Client: A tyrosine on my target, a bacterial DUF86 domain-containing protein, lines a pocket that holds a tryptophan from my minibinder.

The target sequence is: MINKTLIKDRLVLLDNYLDALRSLASLPKNAFMSDKRNAAATESFLRRSLEAIFDIGRHILAKSGRMDMAAEYKAIAKGLEDIGVVDTALSEKLVQMAGYRNRLVHMYGIISDEELYDIITTELGDIREFIAAIKEYIN

The starting binder is: QNEGWLSGKYEFIIRAFKKIIKMAKEDGDFEEASRLQDELNNFLNDSDIDKDEVIEMLIKYYAKYLKRRKKKKQ

Folding the sequences together gives this model.
């Protein structure tokens, strides 16, 4: 049984993280770069966003009888495509997002502040697409 | 190709190699630093190398040298 209340609660968190990231992305690049706290906040909200995305995906797969695809984030992306929750284009973006979360968690010290700024000014639409796909699925 | 979340992946790998090679040299691991330099050179000369496999290898080396730094501070 899909727990829609659990998913909706996670989507609220994800919306809040997205709002924080959009606020950081609204800064001019030089303002973002001038305060190291901006990059630190960006890392935290990005990581939490990506973890929430894959937590939602894992829950859906577990309740859909696909625990075999719930062990790794890249498998979760494919599993969601297989059961029709996301289309192929969004599945490919989720695979990229899984890889990026891996870099955030394990190699944050190598990710430049400029890279973080580039991600939050160009890629947040994929998070919105995921939210929309999940809302459609549970509706 | 839309780089998307992959944006800067090539440059990220180069920065990671250079950082980890420096850490290996600081620890006196000159054989490992030399092997890592060879791996960087292979990466630079072969556009078909699987970047995800390279990143996974670099994560392991980076974690090793970071863990060493934590132990030295204790």
């Amino acid at each position: 049984m899909i727990n829609k209340t659990l998913i909706k609660d996670r989507l609220v968190l994800l919306d809040n993280y997205l709002d924080a990231l959009r606020s950081l992305a609204s800064l001019p690049k030089n303002a973002f770069m001038s305060d190291k706290r901006n990059a630190a906040a960006t890392e935290s909200f990005l990581r939490r966003s990506l973890e929430a995305i894959f937590d939602i995906g894992r829950h859906i797969l577990a309740k859909s009888g696909r625990m075999d695809m719930a062990a790794e984030y890249k498998a979760i992306a494919k599993g969601l495509e297989d059961i029709g929750v996301v289309d192929t284009a969004l599945s490919e973006k989720l695979v990229q997002m899984a890889g990026y979360r891996n870099r955030l968690v394990h190699m944050y010290g190598i990710i430049s502040d400029e890279e973080l700024y580039d991600i939050i000014t160009t890629e947040l639409g994929d998070i919105r697409e995921f939210i929309a796909a999940i809302k459609e699925y549970i509706n | 190709q839309n780089e998307g979340w992959l944006s800067g992946k090539y440059e990220f790998i180069i920065r990671a190699f250079k950082k980890i090679i420096k850490m290996a040299k600081e620890d006196g691991d000159f054989e490992e630093a030399s092997r890592l330099q060879d791996e960087l050179n292979n990466f630079l000369n072969d556009s078909d190398i699987d970047k995800d496999e390279v990143i996974e290898m670099l994560i392991k080396y980076y974690a090793k040298y970071l863990k060493r730094r934590k132990k030295k501070k204790q």

What surrounds that tyrosine?

Consultant: The structures and binding changes here are all computed, with no measurement to confirm them. Target Y100 joins L46, L50, M97 and I119 around binder W5. Nearby, the binder's first and third helices cover target R103, M107 and I110. We compare each candidate with the parent, the best design so far, which stays unless I say otherwise.

Client: In the binder's opening loop, E3 grazes target Q96 and L6 packs against it. Will the target be bound less tightly after E3A/L6F?

Consultant: Yes, less tightly, by prediction. A3 has no stable contact and F6 still rests on Q96. The ring may suit this polar neighbor poorly, though either mutation could be responsible.

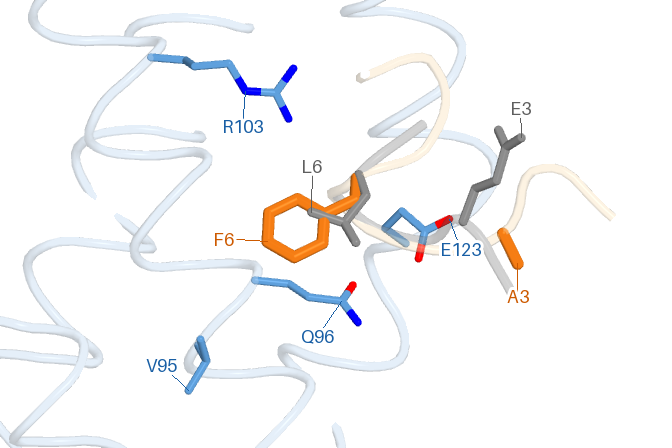
E3A/L6F near target V95, Q96, R103 and E123, with old side chains gray, new ones orange and target residues blue. Throughout, dashed lines are the polar contacts of just the one model drawn; the text follows the consensus of the predictions, so the two can differ.

Client: E56, in the third helix, hydrogen-bonds to target N102. What is the expected outcome of E56S?

Consultant: Likely comparable to the parent. Serine loses the bond, which therefore seems dispensable.

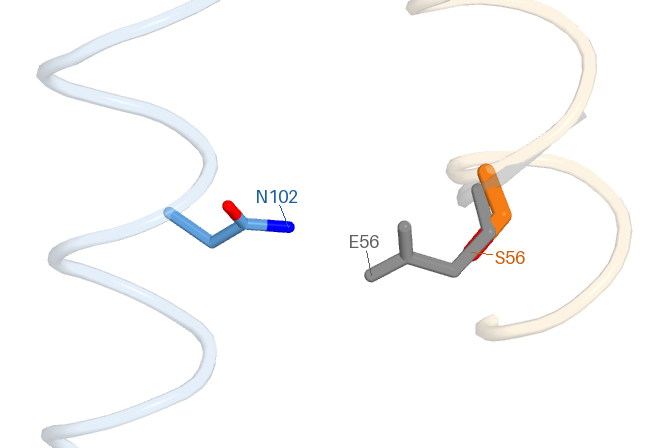
E56S beside target N102.

Client: Loop residue G4 lightly touches target K93, Q96, I119 and E123, and E56 has its N102 bond. Judge G4E/E56K: does binding drop?

Consultant: Yes, predicted binding drops sharply, and no reliable pose emerges. Glutamate might crowd the loop or repel target E123, but the charge reversal at 56 could also contribute.

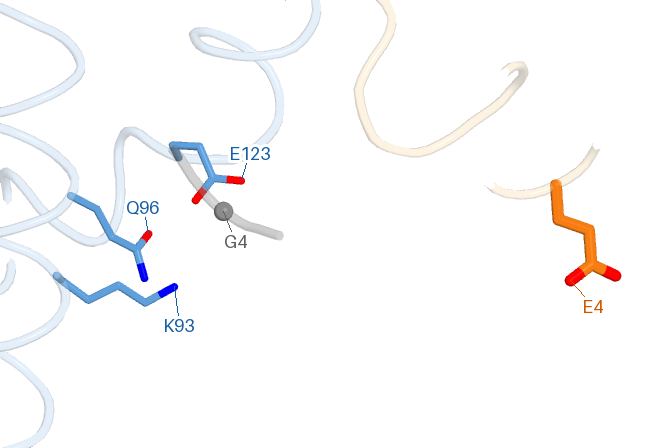
G4E laid onto the parent's pose, with target K93, Q96 and E123.

Client: R15, in the first helix, forms a salt bridge with target E115 and hydrogen-bonds to the I110 backbone. Y62, in the third, packs against M107 and I110. Does R15E/Y62F loosen the hold?

Consultant: Yes, in the prediction. E15 loses both bonds, and F62 trades I110 for H106. Binder K19 reaches I110, while W5 loses its backbone bond to Q96. Replacing E115's positive partner with an acid is a plausible cause, though it isn't isolated.

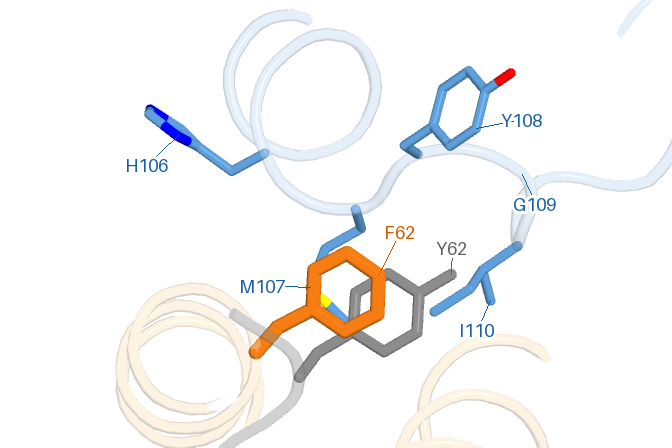
Y62F with target H106, M107, Y108, G109 and I110.

Client: K9, in the first helix, just brushes target R103. What should I expect from K9R?

Consultant: Likely improved binding, so this candidate becomes the parent. Arginine also only brushes R103, leaving the gain unexplained by contacts.

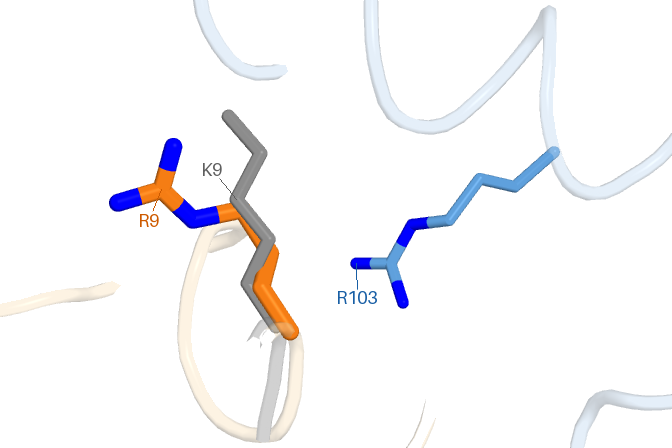
K9R beside target R103.

Client: Back to E3 and its faint touch on target Q96. Does binding fall with E3K?

Consultant: No, it is predicted to hold steady, and we keep E3. Lysine finds no lasting partner, so charge here seems to matter little.

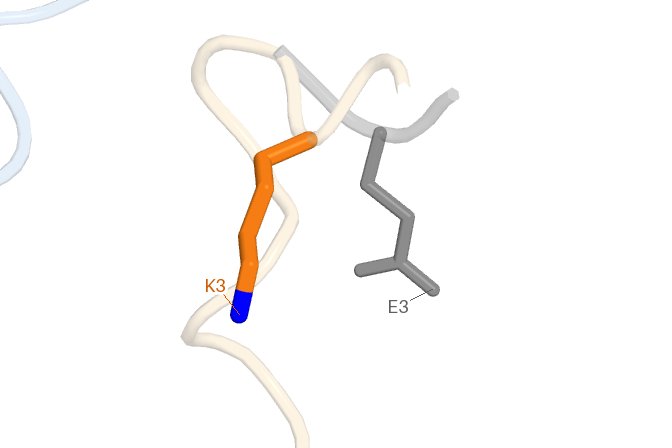
E3K, with no target residue near enough to draw.

Client: Q1 has no stable contact, while W5 fills the pocket and hydrogen-bonds to target D126. Will Q1E/W5F bind less tightly?

Consultant: Yes, that is the prediction. E1 stays free. F5 keeps the backbone bonds to target Q96 and R103 but loses L50, I127 and the D126 bond. Phenylalanine is smaller and lacks the indole NH, which probably explains the loss, although Q1E accompanies it.

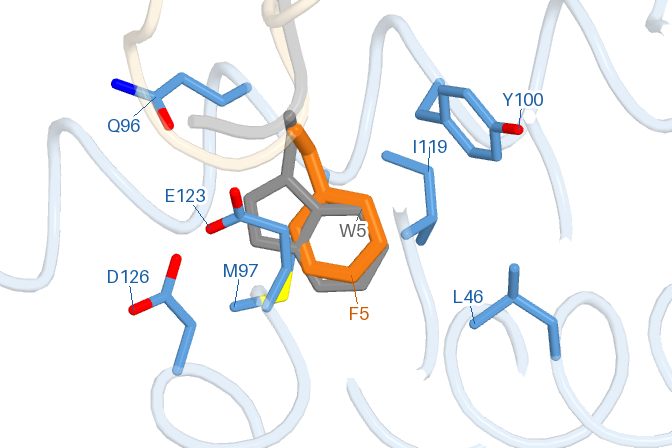
W5F among target L46, Q96, M97, Y100, I119, E123 and D126.

Client: G4 skims target Q96, I119 and E123, and Y62 lies on M107 and I110. What is the outlook for G4E/Y62E?

Consultant: Likely severely impaired, with no trustworthy pose. G4E is common to both such collapses, but a charge against hydrophobic M107 and I110 could also be costly.

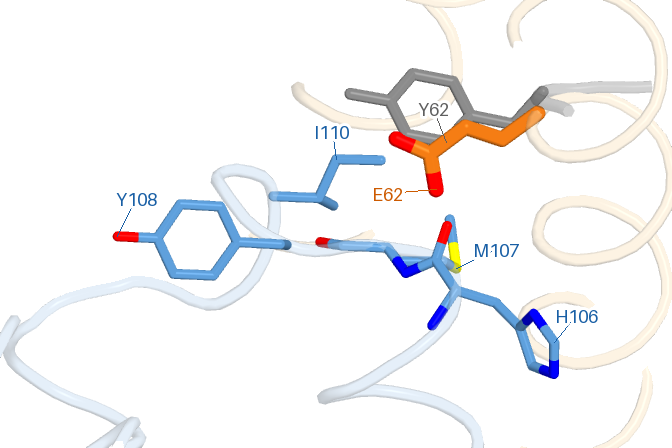
Y62E with target H106, M107, Y108 and I110.

Client: E3 grazes target Q96, and I55, in the third helix, packs against R103. Judge E3K/I55V: does binding drop?

Consultant: No, it climbs in the prediction, and both mutations enter the parent. V55 touches R103 more lightly, binder K3 and G4 form backbone hydrogen bonds with target E123, and K19 meets I110. Since E3K alone changes little, the smaller valine may let the binder settle better, perhaps with help from K3.

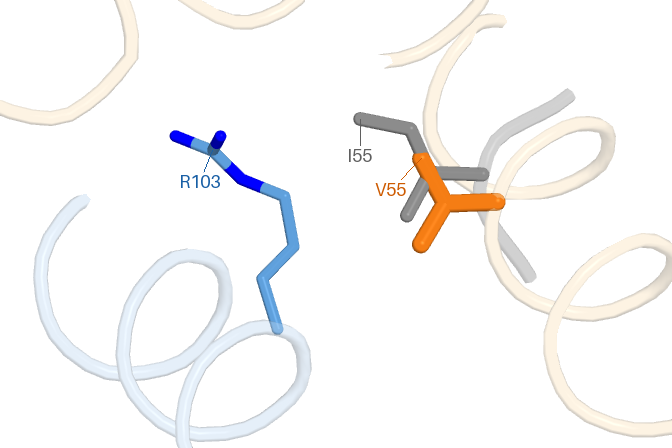
I55V beside target R103.

Client: F12, in the first helix, packs against target R103, M107, I110 and I111, while V55 skims R103. Is the target held less tightly after F12W/V55E?

Consultant: Yes, by calculation, even though E55 forms a salt bridge with R103. W12 loses I111, binder L58 loses M107, and binder R9 sits close to the like-charged R103. The new bridge apparently cannot offset the disturbed packing.

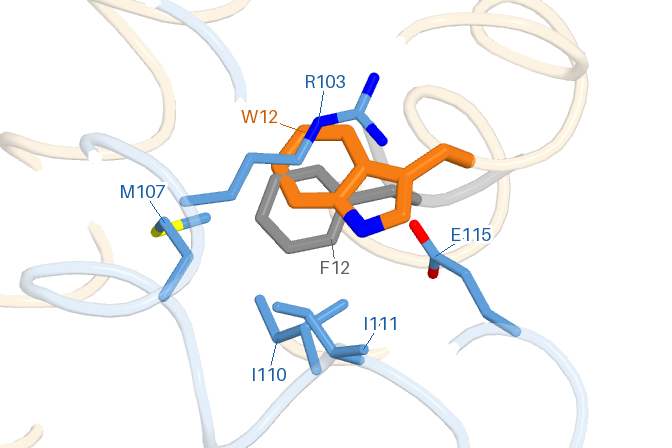
F12W with target R103, M107, I110, I111 and E115.

Client: Also in that helix, G8 barely reaches target R103 and E115, and A16 packs against I110. What is expected of G8S/A16W?

Consultant: Likely much weaker binding, and no dependable pose. Both mutations add bulk facing the target, so crowding is a reasonable guess.

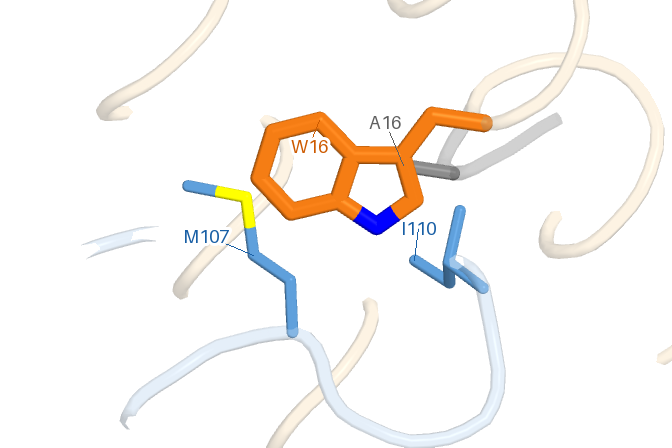
A16W with target M107 and I110.

Client: G4 has its backbone bond to target E123, and R9 brushes R103 and E115. Does G4V/R9K lower binding?

Consultant: Yes, steeply, as modelled. V4 packs against E123 in place of that bond, K9 lies near positive R103, and binder K19 leaves I110. This undoes a helpful mutation, but large losses with both valine and glutamate at 4 suggest the loop needs glycine's small size or flexibility.

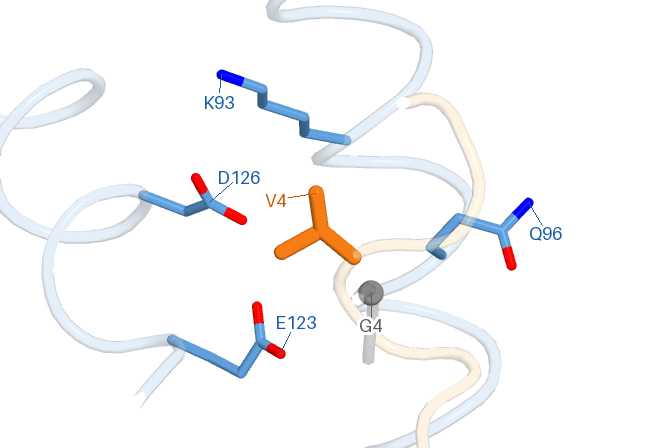
G4V with target K93, Q96, E123 and D126.

Client: L6 now packs against target Q96, G99 and Y100, while S47, in a later loop, has no stable contact. Will L6N/S47P bind less tightly?

Consultant: No, more tightly by prediction, and it becomes the parent. N6 only grazes Q96, P47 stays off the target, and G4 loses its E123 bond, so contacts don't explain it. Proline might stiffen its loop, or asparagine might suit the pocket's polar rim.

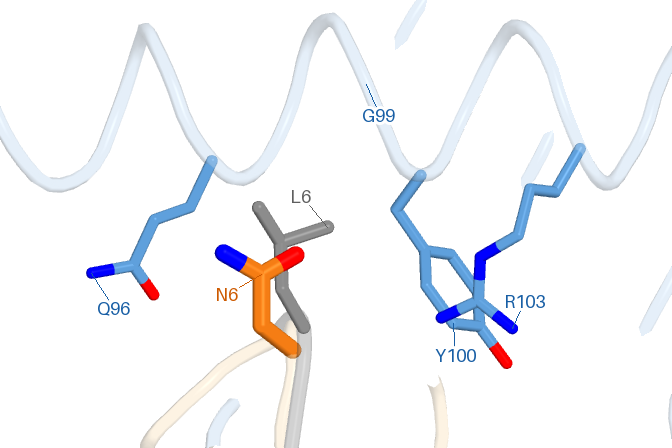
L6N with target Q96, G99, Y100 and R103.

Client: E32 and E39, in the second helix, make no lasting target contact. What is the forecast for E32D/E39Q?

Consultant: Likely comparable binding, so neither is kept. Both new residues also stay clear of the target, presumably why they matter little.

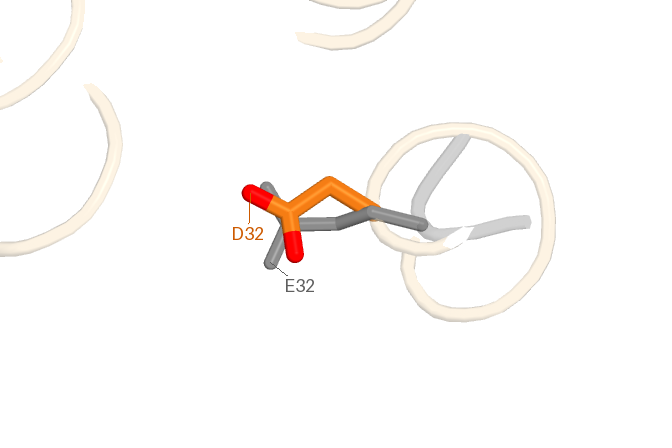
E32D, with no target residue within drawing range.

Client: N42, in the same helix, has no steady partner on the target, and V55 packs against R103. Judge N42E/V55I: does binding drop?

Consultant: Yes, computed binding drops. E42 remains unengaged and I55 still meets R103. Binder N6 gains packing on Q96, but L58 loses M107 and Y62 loses I110. Isoleucine's extra carbon may shift the third helix, consistent with the earlier gain involving valine, though N42E could contribute.

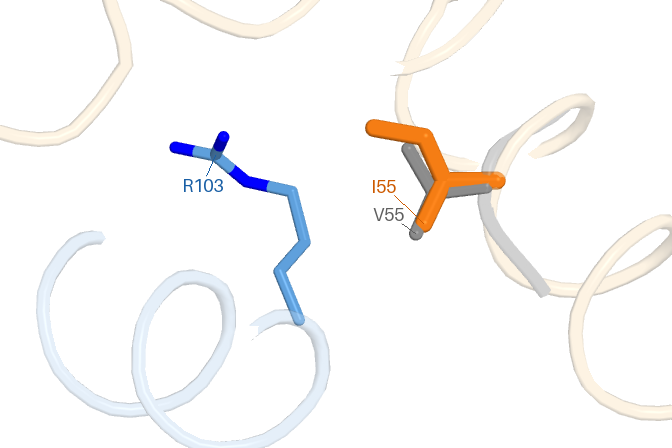
V55I beside target R103.

Client: G8 lightly touches target R103 and E115, and Y62 rests on M107 and I110. Will the target be bound less tightly after G8A/Y62W?

Consultant: Yes, it is expected to be. A8 presses on E115, while W62 keeps tyrosine's partners. Either enlargement might spoil a close fit.

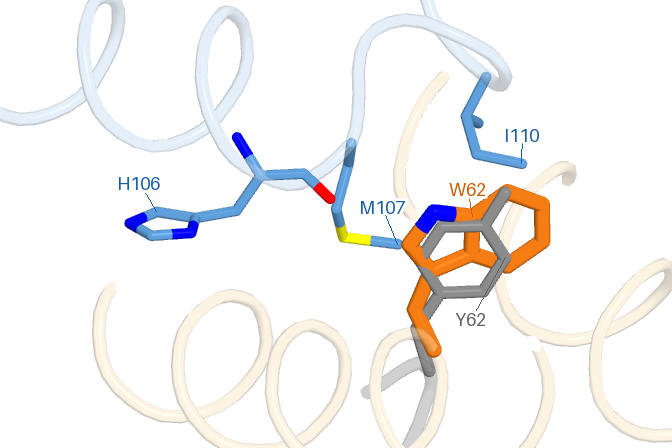
Y62W with target H106, M107 and I110.

Client: Which design comes out best overall?

Consultant: The parent carrying E3K/L6N/K9R/S47P/I55V, with a confidently modelled interface and far better predicted binding than the start.

Its sequence is: QNKGWNSGRYEFIIRAFKKIIKMAKEDGDFEEASRLQDELNNFLNDPDIDKDEVVEMLIKYYAKYLKRRKKKKQ

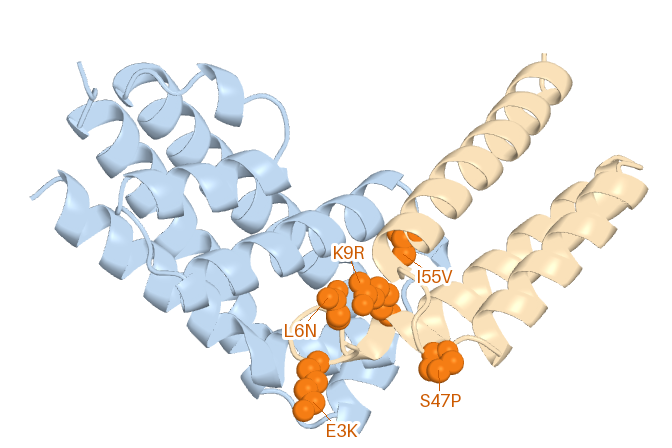
The final complex, with the target pale blue, the binder pale orange and side chains that differ from the start as orange spheres.

Client: What does this target want from a binder?

Consultant: The predictions favor tryptophan at binder position 5, filling the Y100 pocket and hydrogen-bonding to target D126. They favor hydrophobic cover for target M107 and I110 from F12, A16, L58, I59 and Y62, with a compact valine at 55 against R103. Binder R15 and D52 supply complementary charges for target E115 and K74. Arginine is preferred to lysine at 9, and position 6 needs no large hydrophobic group.

They argue against side chains at G4 and G8, extra bulk at 12, 16 or 55, an acid at 15, and replacing Y62. Those warnings come from paired mutations, so the blame on any one position remains an inference.